The most distinctive residue of this site is a lysine on a target helix, which the starting antibody surrounds with two carboxylates, a tyrosine and a tryptophan. The target is the group-specific protein of Jeotgalibacillus salarius, or possibly one domain of it, and the binder is an Fv. Every structure and outcome here is a prediction, with no binding measurements behind it.

Target sequence: MVEVKLNQEYIESEFKKELSKRLDQLEGQTLFWDMNELLRQTCMSVNFLKEHFLYEKDFPKYRVGKKWVFPAKEVSEYLLERIKQYPYE

Starting Fv: VH: EVQLVESGGGLVQPGGSLRLSCAASGFTEPIKEVHWVRQAPGQGLEWVAYIDDDWDLISYADSVKGRFTISADTSKNTAYLQMNSLRAEDTAVYYCARPNPDIPLKLRGGALAYWGQGTLVTVSS VL: DIQMTQSPSSLSASVGDRVTITCRASQSISRYLAWYQQKPGKAPKLLIYSASILQSGVPSRFSGSRSGTDFTLTISSLQPEDFATYYCQQYDYDTVRLTFGQGTKVEIK

A model of the two together, with the target as the first chain:
Amino acid sequence: MVEVKLNQEYIESEFKKELSKRLDQLEGQTLFWDMNELLRQTCMSVNFLKEHFLYEKDFPKYRVGKKWVFPAKEVSEYLLERIKQYPYE
Amino acid sequence: EVQLVESGGGLVQPGGSLRLSCAASGFTEPIKEVHWVRQAPGQGLEWVAYIDDDWDLISYADSVKGRFTISADTSKNTAYLQMNSLRAEDTAVYYCARPNPDIPLKLRGGALAYWGQGTLVTVSS
Amino acid sequence: DIQMTQSPSSLSASVGDRVTITCRASQSISRYLAWYQQKPGKAPKLLIYSASILQSGVPSRFSGSRSGTDFTLTISSLQPEDFATYYCQQYDYDTVRLTFGQGTKVEIK
């Protein structure tokens, strides 16, 4: 039995275990948002997002084919941090 | 010099289809935000559709939703309007129009600085 | 559903007259209102954007203003080339939808 093969099987098992755990944590939620879901989840208009966030290099976004996808967790954390910087009176 | 040129208009029977094209040239950046606006004979202007191809954002007037499809091909610097299930009420000159890309969205909004010459669509038996 | 009501529908005026066209929104809107001029057989031409900002290359006799839901296009001294149809256009920043007024035809008296 090749030691390299056993290491790969162990790594795959741990990856599948971690993936299953993360999918369970996201039960009832999508892992990624499309643009419509981003608008719905943030309660922000598309022009507000364009003006303040979408063009920022550090805003969590990926292009898959012709579509934009937004990782829900990272976007939520990003927006919560940035909104704390806005004036409140 | 900046230019928008529409094409693809013509005579079509009710229930038929046409595809309009809007070719852009001379702009400092590729076509991304485009509106279609139509004008029936002797009538005013009616907004039809919008695309922002940077973000895959699309909006339609209620009168055309479900029948018309807007798209863009940035490699050809061209926007399209696919018109299906055409009705007599769709008879109009169709313009493509574009905001000034050099003016920030917050300042200009959706003001349409550039217009093509229009292409006539006639829906008649 | 924002509706834009232009008044008057038409007017007759002489060269040199001060001309005022009003566009009223059915509800409160932002400053994103534009004015266009259209001559027969031609595409519309942008005159004013964001209620009061003059488009580049447009003569200074054109001006725009806002009072509440009323938006006004003023031509301070009408010229022969100003006989045309004028449209207002609102832009809904939040929904990315446009609405045109029905137009105002300015004719030679």

Numbering is sequential along each chain, with no antibody scheme applied. The lysine is target Lys50, and the starting Fv is the current lead.

## Trial 1: Heavy-chain 52

For heavy-chain p.Asp52Ser, the predicted change in binding is a large decrease. Asp52, in CDR-H2, forms a salt bridge with target Lys50, and with serine the model finds no reliable docking. Serine is short and neutral, so the lysine likely needs that charged partner.

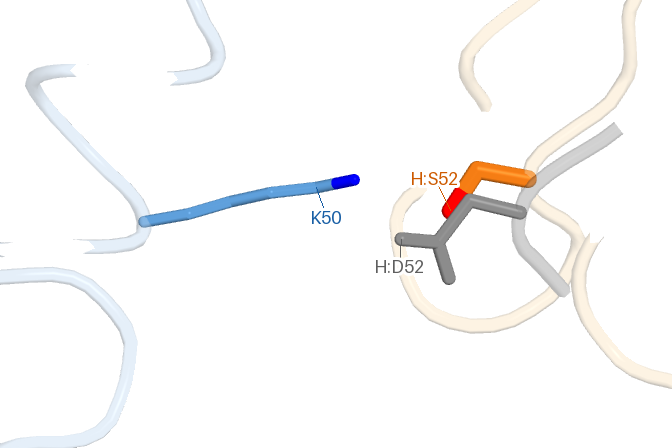
Heavy-chain p.Asp52Ser beside target Lys50, with the old side chain gray, the new one orange and the target blue. Dashes in these pictures mark polar contacts in a single prediction; the description keeps to bonds found in a majority of the models.

## Trial 2: Heavy-chain 54, light-chain 96

With heavy-chain p.Asp54Glu and light-chain p.Val96Thr, the predicted binding outlook is positive. Glu54 keeps the hydrogen bond to target Tyr55 and the backbone bond to target Trp68, and its longer side chain now rests against Tyr55. Thr96, like valine, only grazes target Val46 and Asn47.

Heavy-chain Asp56 gains a bond to the Trp68 backbone, while heavy-chain Glu33 loses its salt bridge to Lys50 and light-chain Asp94 its bond to target Ser45. Neither substitution can be credited alone, and both enter the current lead.

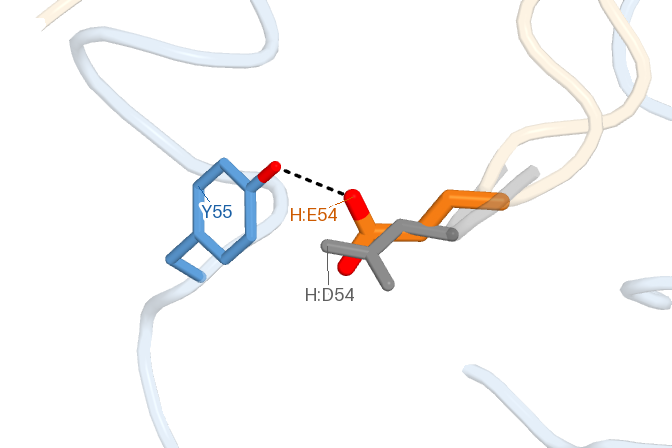
Heavy-chain p.Asp54Glu beside target Tyr55.

## Trial 3: Heavy-chain 50, light-chain 93

With heavy-chain p.Tyr50Ser and light-chain p.Tyr93Arg, the Fv is expected to grip far less well. Heavy-chain Tyr50 only brushes target Lys50 in the current lead, but Tyr93, in CDR-L3, lies against target Asn47 and hydrogen-bonds to it and to target Glu51. The variant has no dependable placement, and losing either ring could be responsible.

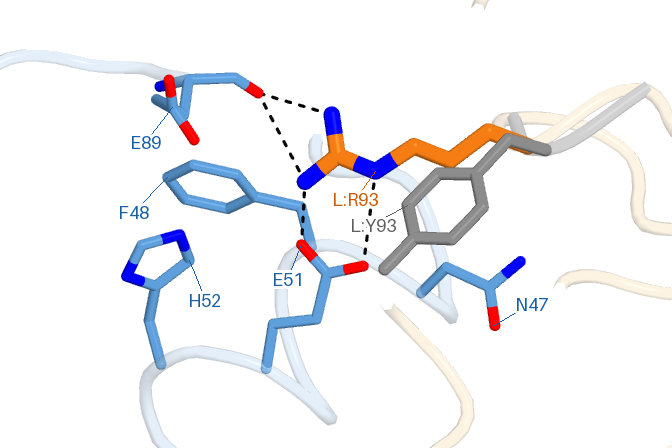
Light-chain p.Tyr93Arg with target Asn47, Phe48, Glu51, His52 and Glu89.

## Trial 4: Heavy-chain 54, light-chain 93

Heavy-chain p.Glu54Asp with light-chain p.Tyr93Leu probably impairs binding severely, as modelled. No credible complex emerges. Aspartate at 54 docked in the starting Fv, so suspicion falls more on leucine, which has no hydroxyl to offer target Glu51.

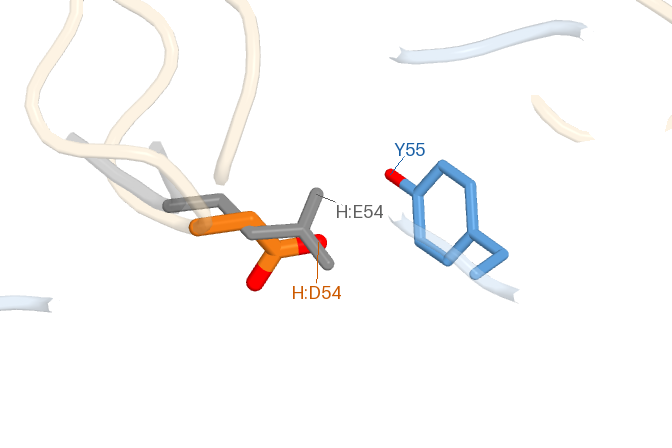
Heavy-chain p.Glu54Asp beside target Tyr55.

## Trial 5: Heavy-chain 54, light-chain 96

Predicted affinity after heavy-chain p.Glu54Arg and light-chain p.Thr96Phe is greatly reduced, and the docking is uncertain. Arginine reverses the charge of the residue bonded to target Tyr55, in a site rich in lysines. Phenylalanine adds bulk near target Val46 and Asn47. Either could disrupt the fit.

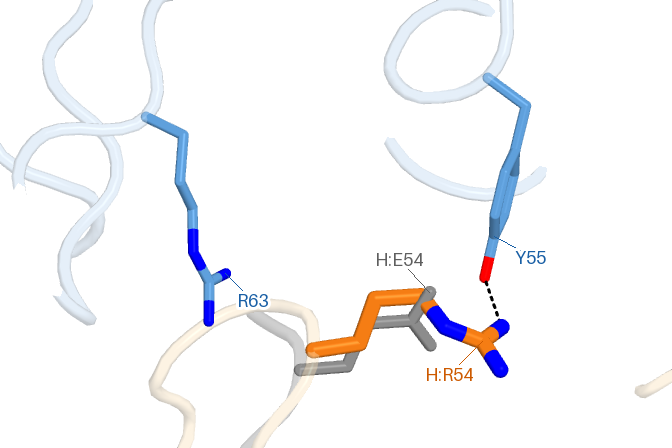
Heavy-chain p.Glu54Arg with target Tyr55 and Arg63.

## Trial 6: Heavy-chain 105, light-chain 94

For heavy-chain p.Leu105Phe with light-chain p.Asp94Leu, the computed change in binding is a decrease. Leu105, in CDR-H3, touches target Asn47, whereas phenylalanine also reaches target Lys50, Glu51 and Tyr55. Leu94 hardly meets target Ser45, which aspartate leaned on.

New polar contacts appear, including heavy-chain Tyr50 to target Lys50 and light-chain Tyr32 to target Glu51. However, heavy-chain Glu54 loses Tyr55, and heavy-chain Trp55 comes off Lys50. The gains seem not to repay the disturbance to CDR-H2.

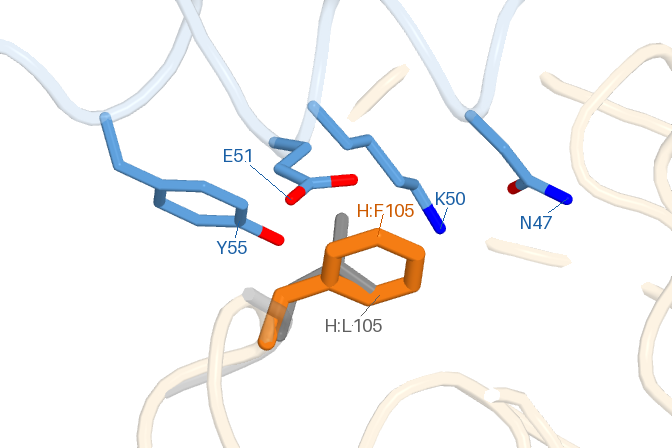
Heavy-chain p.Leu105Phe with target Asn47, Lys50, Glu51 and Tyr55, the old binder laid onto the new pose.

## Trial 7: Heavy-chain 57

The modelled binding outlook for heavy-chain p.Leu57Lys is favorable. Leucine, in CDR-H2, contacts target Met35 and Val46, while lysine contacts Leu39 and Val46. Its long hydrocarbon stem can plausibly cover this nonpolar patch while leaving the charge in water. Heavy-chain Glu33 regains its salt bridge to target Lys50, though light-chain Asp94 leaves target Ser45. Lys57 joins the current lead.

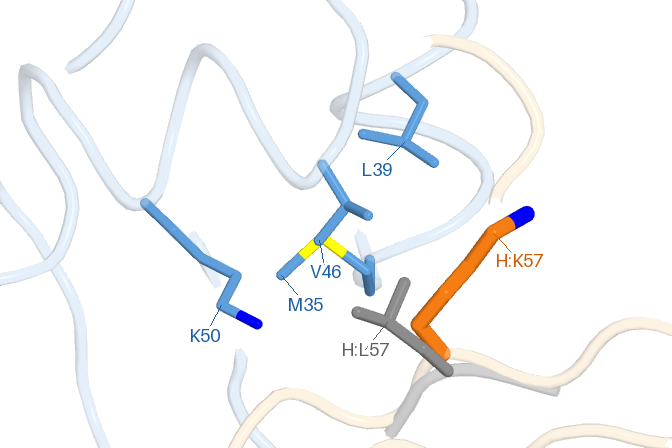
Heavy-chain p.Leu57Lys with target Met35, Leu39, Val46 and Lys50.

## Trial 8: Heavy-chain 54, light-chain 96

With heavy-chain p.Glu54Asp and light-chain p.Thr96Arg, the predicted grip is much weaker, with no trustworthy docking. The glutamate being replaced contacts target Tyr55 and makes backbone bonds to target Arg63 and Trp68. Since aspartate was tolerated at the start, a large, charged residue at 96 is the likelier problem, though it is not tested alone.

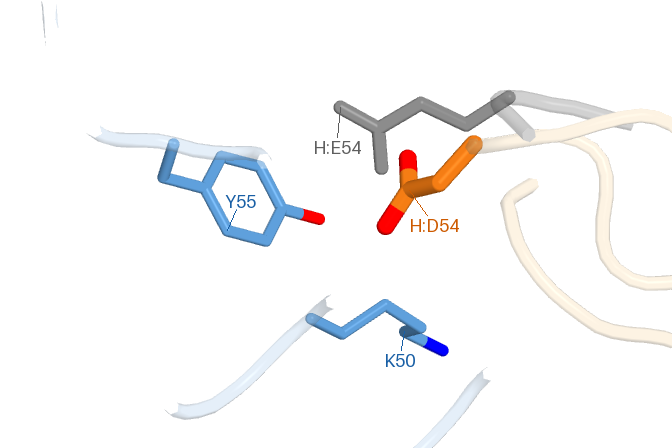
Heavy-chain p.Glu54Asp with target Lys50 and Tyr55, the variant laid onto the earlier design's pose.

## Trial 9: Heavy-chain 55 and 106

Heavy-chain p.Trp55Phe with p.Lys106Ser is predicted to impair binding. Trp55 nestles among target Met35, Lys50, Leu54, Tyr55, Lys61 and Trp68, and hydrogen-bonds to Tyr55. Phenylalanine loses that bond and the Lys61 contact. Ser106 still touches target Glu51 but cannot complement its charge. Heavy-chain Leu105 picks up target Lys50, and heavy-chain Lys57 slips off target Leu39. The two substitutions' shares cannot be separated here.

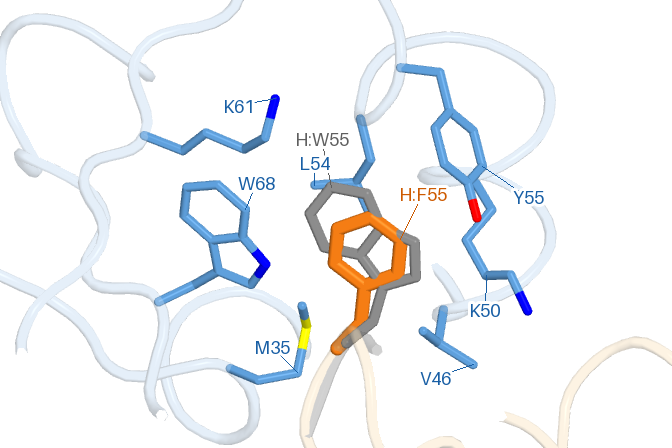
Heavy-chain p.Trp55Phe with target Met35, Val46, Lys50, Leu54, Tyr55, Lys61 and Trp68.

## Trial 10: Heavy-chain 57, light-chain 53

Expected affinity after heavy-chain p.Lys57Tyr and light-chain p.Ile53Lys is improved. Tyrosine meets the same target Leu39 and Val46 as lysine, perhaps with a broader, more rigid surface. Position 53, in CDR-L2, has no consistent target contact before or after. The contacts therefore leave the gain unexplained, and both substitutions pass into the current lead.

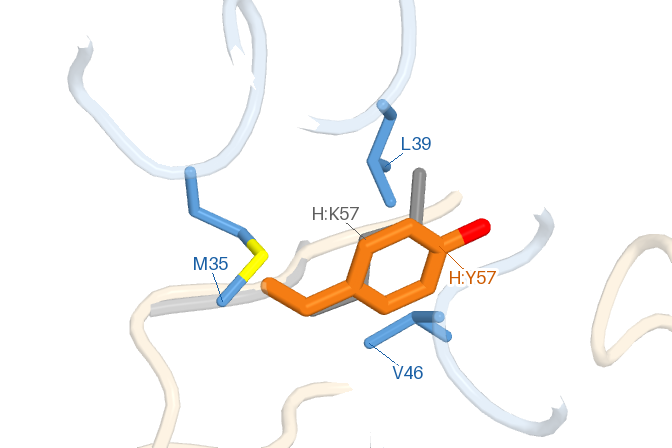
Heavy-chain p.Lys57Tyr with target Met35, Leu39 and Val46.

## Trial 11: Heavy-chain 57, light-chain 93

For heavy-chain p.Tyr57Ile with light-chain p.Tyr93Arg, the model predicts a large drop in binding. Isoleucine trades target Leu39 for Met35, the pattern leucine had. Arg93 stays against target Asn47 and keeps its own backbone bond there, but loses tyrosine's bond to the Asn47 backbone, its contact with Phe48 and its bond to Glu51. Light-chain Asp94 returns to target Ser45. Both substitutions may contribute.

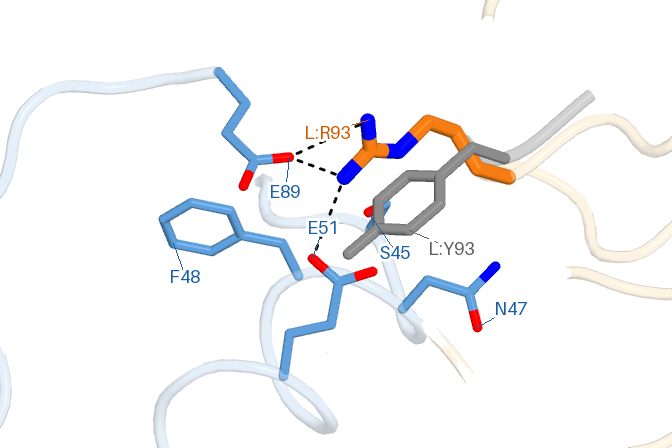
Light-chain p.Tyr93Arg with target Ser45, Asn47, Phe48, Glu51 and Glu89.

## Trial 12: Heavy-chain 55

For heavy-chain p.Trp55Phe alone, the predicted binding outlook is negative. The target Lys61 contact and the hydrogen bond to target Tyr55 disappear again. This isolates the position and suggests that the indole's size and NH both help.

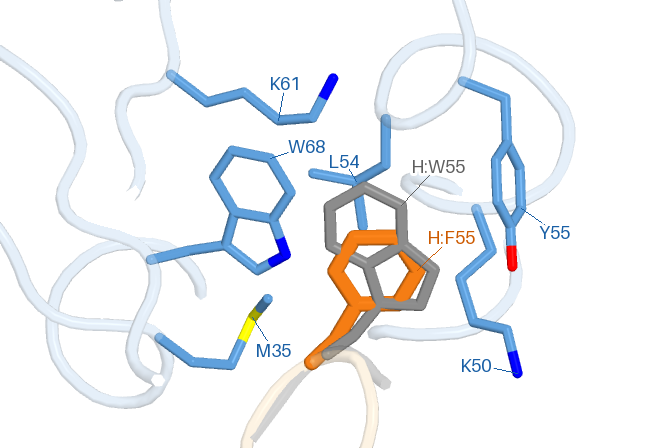
Heavy-chain p.Trp55Phe with target Met35, Lys50, Leu54, Tyr55, Lys61 and Trp68.

## Trial 13: Heavy-chain 55

With heavy-chain p.Trp55Arg, the Fv is predicted to hold the target far worse, and it finds no convincing position. Arginine can donate hydrogen bonds, but it would bring positive charge near target Lys50 and Lys61 while removing the aromatic surface that even phenylalanine partly supplies.

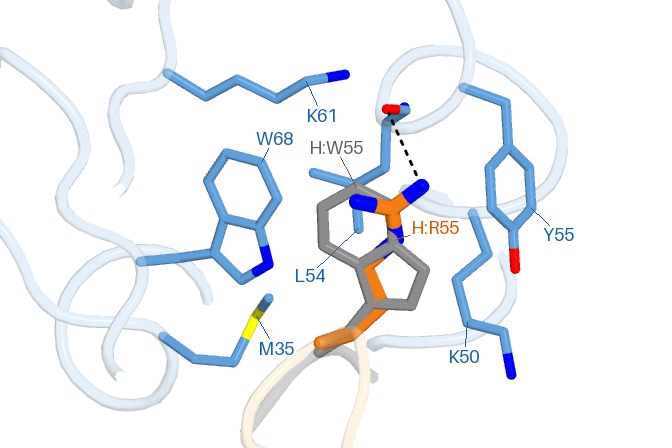
Heavy-chain p.Trp55Arg with target Met35, Lys50, Leu54, Tyr55, Lys61 and Trp68.

## Trial 14: Heavy-chain 105, light-chain 91

Heavy-chain p.Leu105Ile with light-chain p.Tyr91Asn probably weakens binding, according to the prediction. Isoleucine preserves the contact with target Asn47. Tyr91, in CDR-L3, hydrogen-bonds to that residue, whereas the shorter asparagine makes no lasting target contact. The missing bond is the more apparent cause.

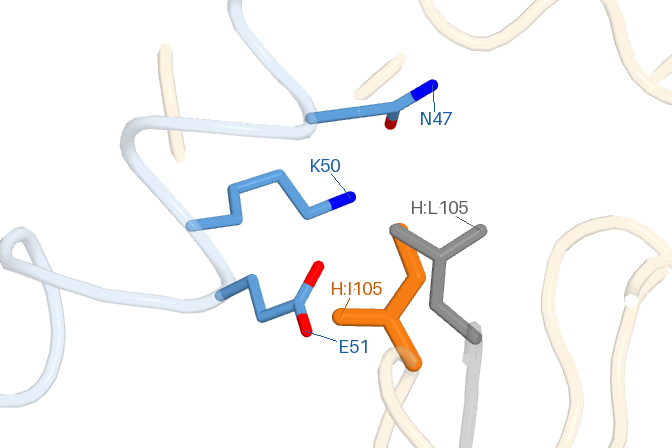
Heavy-chain p.Leu105Ile with target Asn47, Lys50 and Glu51.

## Trial 15: Heavy-chain 105, light-chain 93

Computed affinity after heavy-chain p.Leu105Arg and light-chain p.Tyr93Arg is reduced. Arg105 leaves target Asn47 for Lys50, bringing like charges together, and heavy-chain Glu33 loses its salt bridge to that lysine. Arg93 does form a salt bridge with target Glu51, but gives up Phe48 and the bond to the Asn47 backbone. The new ion pair apparently cannot offset these costs.

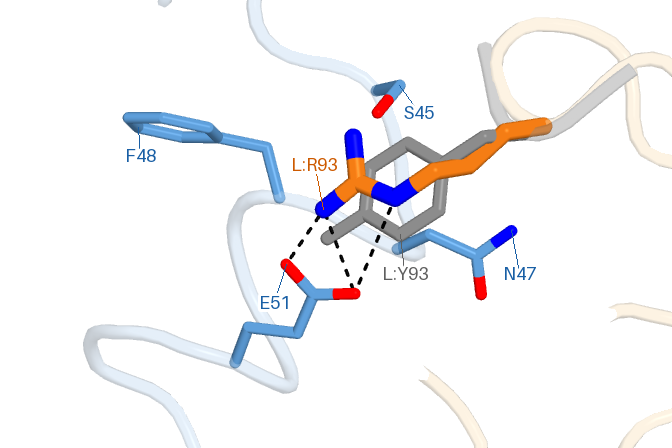
Light-chain p.Tyr93Arg with target Ser45, Asn47, Phe48 and Glu51.

## Trial 16: Heavy-chain 57

For heavy-chain p.Tyr57Met, the predicted change in binding is a decrease. Methionine keeps target Leu39 and Val46 and adds Met35, so lost contacts cannot explain it. A rigid ring may suit the patch better than a flexible chain.

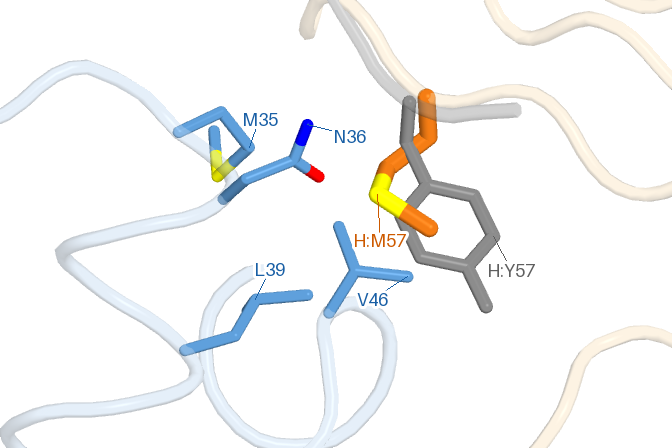
Heavy-chain p.Tyr57Met with target Met35, Asn36, Leu39 and Val46.

## What the predictions favor

The best design comes from trial 10. It carries heavy-chain p.Asp54Glu and p.Leu57Tyr with light-chain p.Ile53Lys and p.Val96Thr. Its interface is confidently modelled, and it is predicted to bind far better than the starting Fv.

Final Fv: VH: EVQLVESGGGLVQPGGSLRLSCAASGFTEPIKEVHWVRQAPGQGLEWVAYIDDEWDYISYADSVKGRFTISADTSKNTAYLQMNSLRAEDTAVYYCARPNPDIPLKLRGGALAYWGQGTLVTVSS VL: DIQMTQSPSSLSASVGDRVTITCRASQSISRYLAWYQQKPGKAPKLLIYSASKLQSGVPSRFSGSRSGTDFTLTISSLQPEDFATYYCQQYDYDTTRLTFGQGTKVEIK

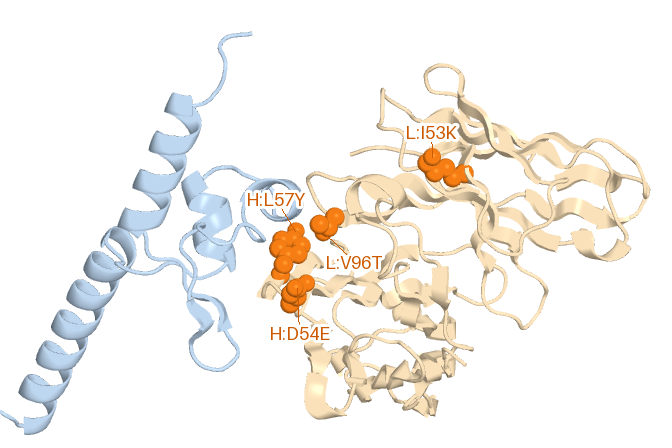
The final complex, with the target pale blue, the binder pale orange and side chains that differ from the start as orange spheres.

The predictions favor acids around target Lys50, above all heavy-chain Asp52, supported by Glu33. Heavy-chain 55 wants tryptophan for the pocket between target Met35, Leu54, Tyr55 and Trp68. Beside it, heavy-chain Glu54 suits target Tyr55, and heavy-chain Tyr57 covers target Leu39 and Val46.

Around target Asn47 and Glu51, they favor light-chain Tyr91 and Tyr93, with heavy-chain Leu105 against the asparagine and Lys106 paired with the glutamate. Light-chain 96 seems best kept small. Several of these preferences rest only on paired substitutions.

Avoid neutralizing heavy-chain Asp52, replacing the interface aromatics, or putting arginine at heavy-chain 54, 55 or 105, near the target's positive charges. Touching more target residues does not by itself improve predicted binding.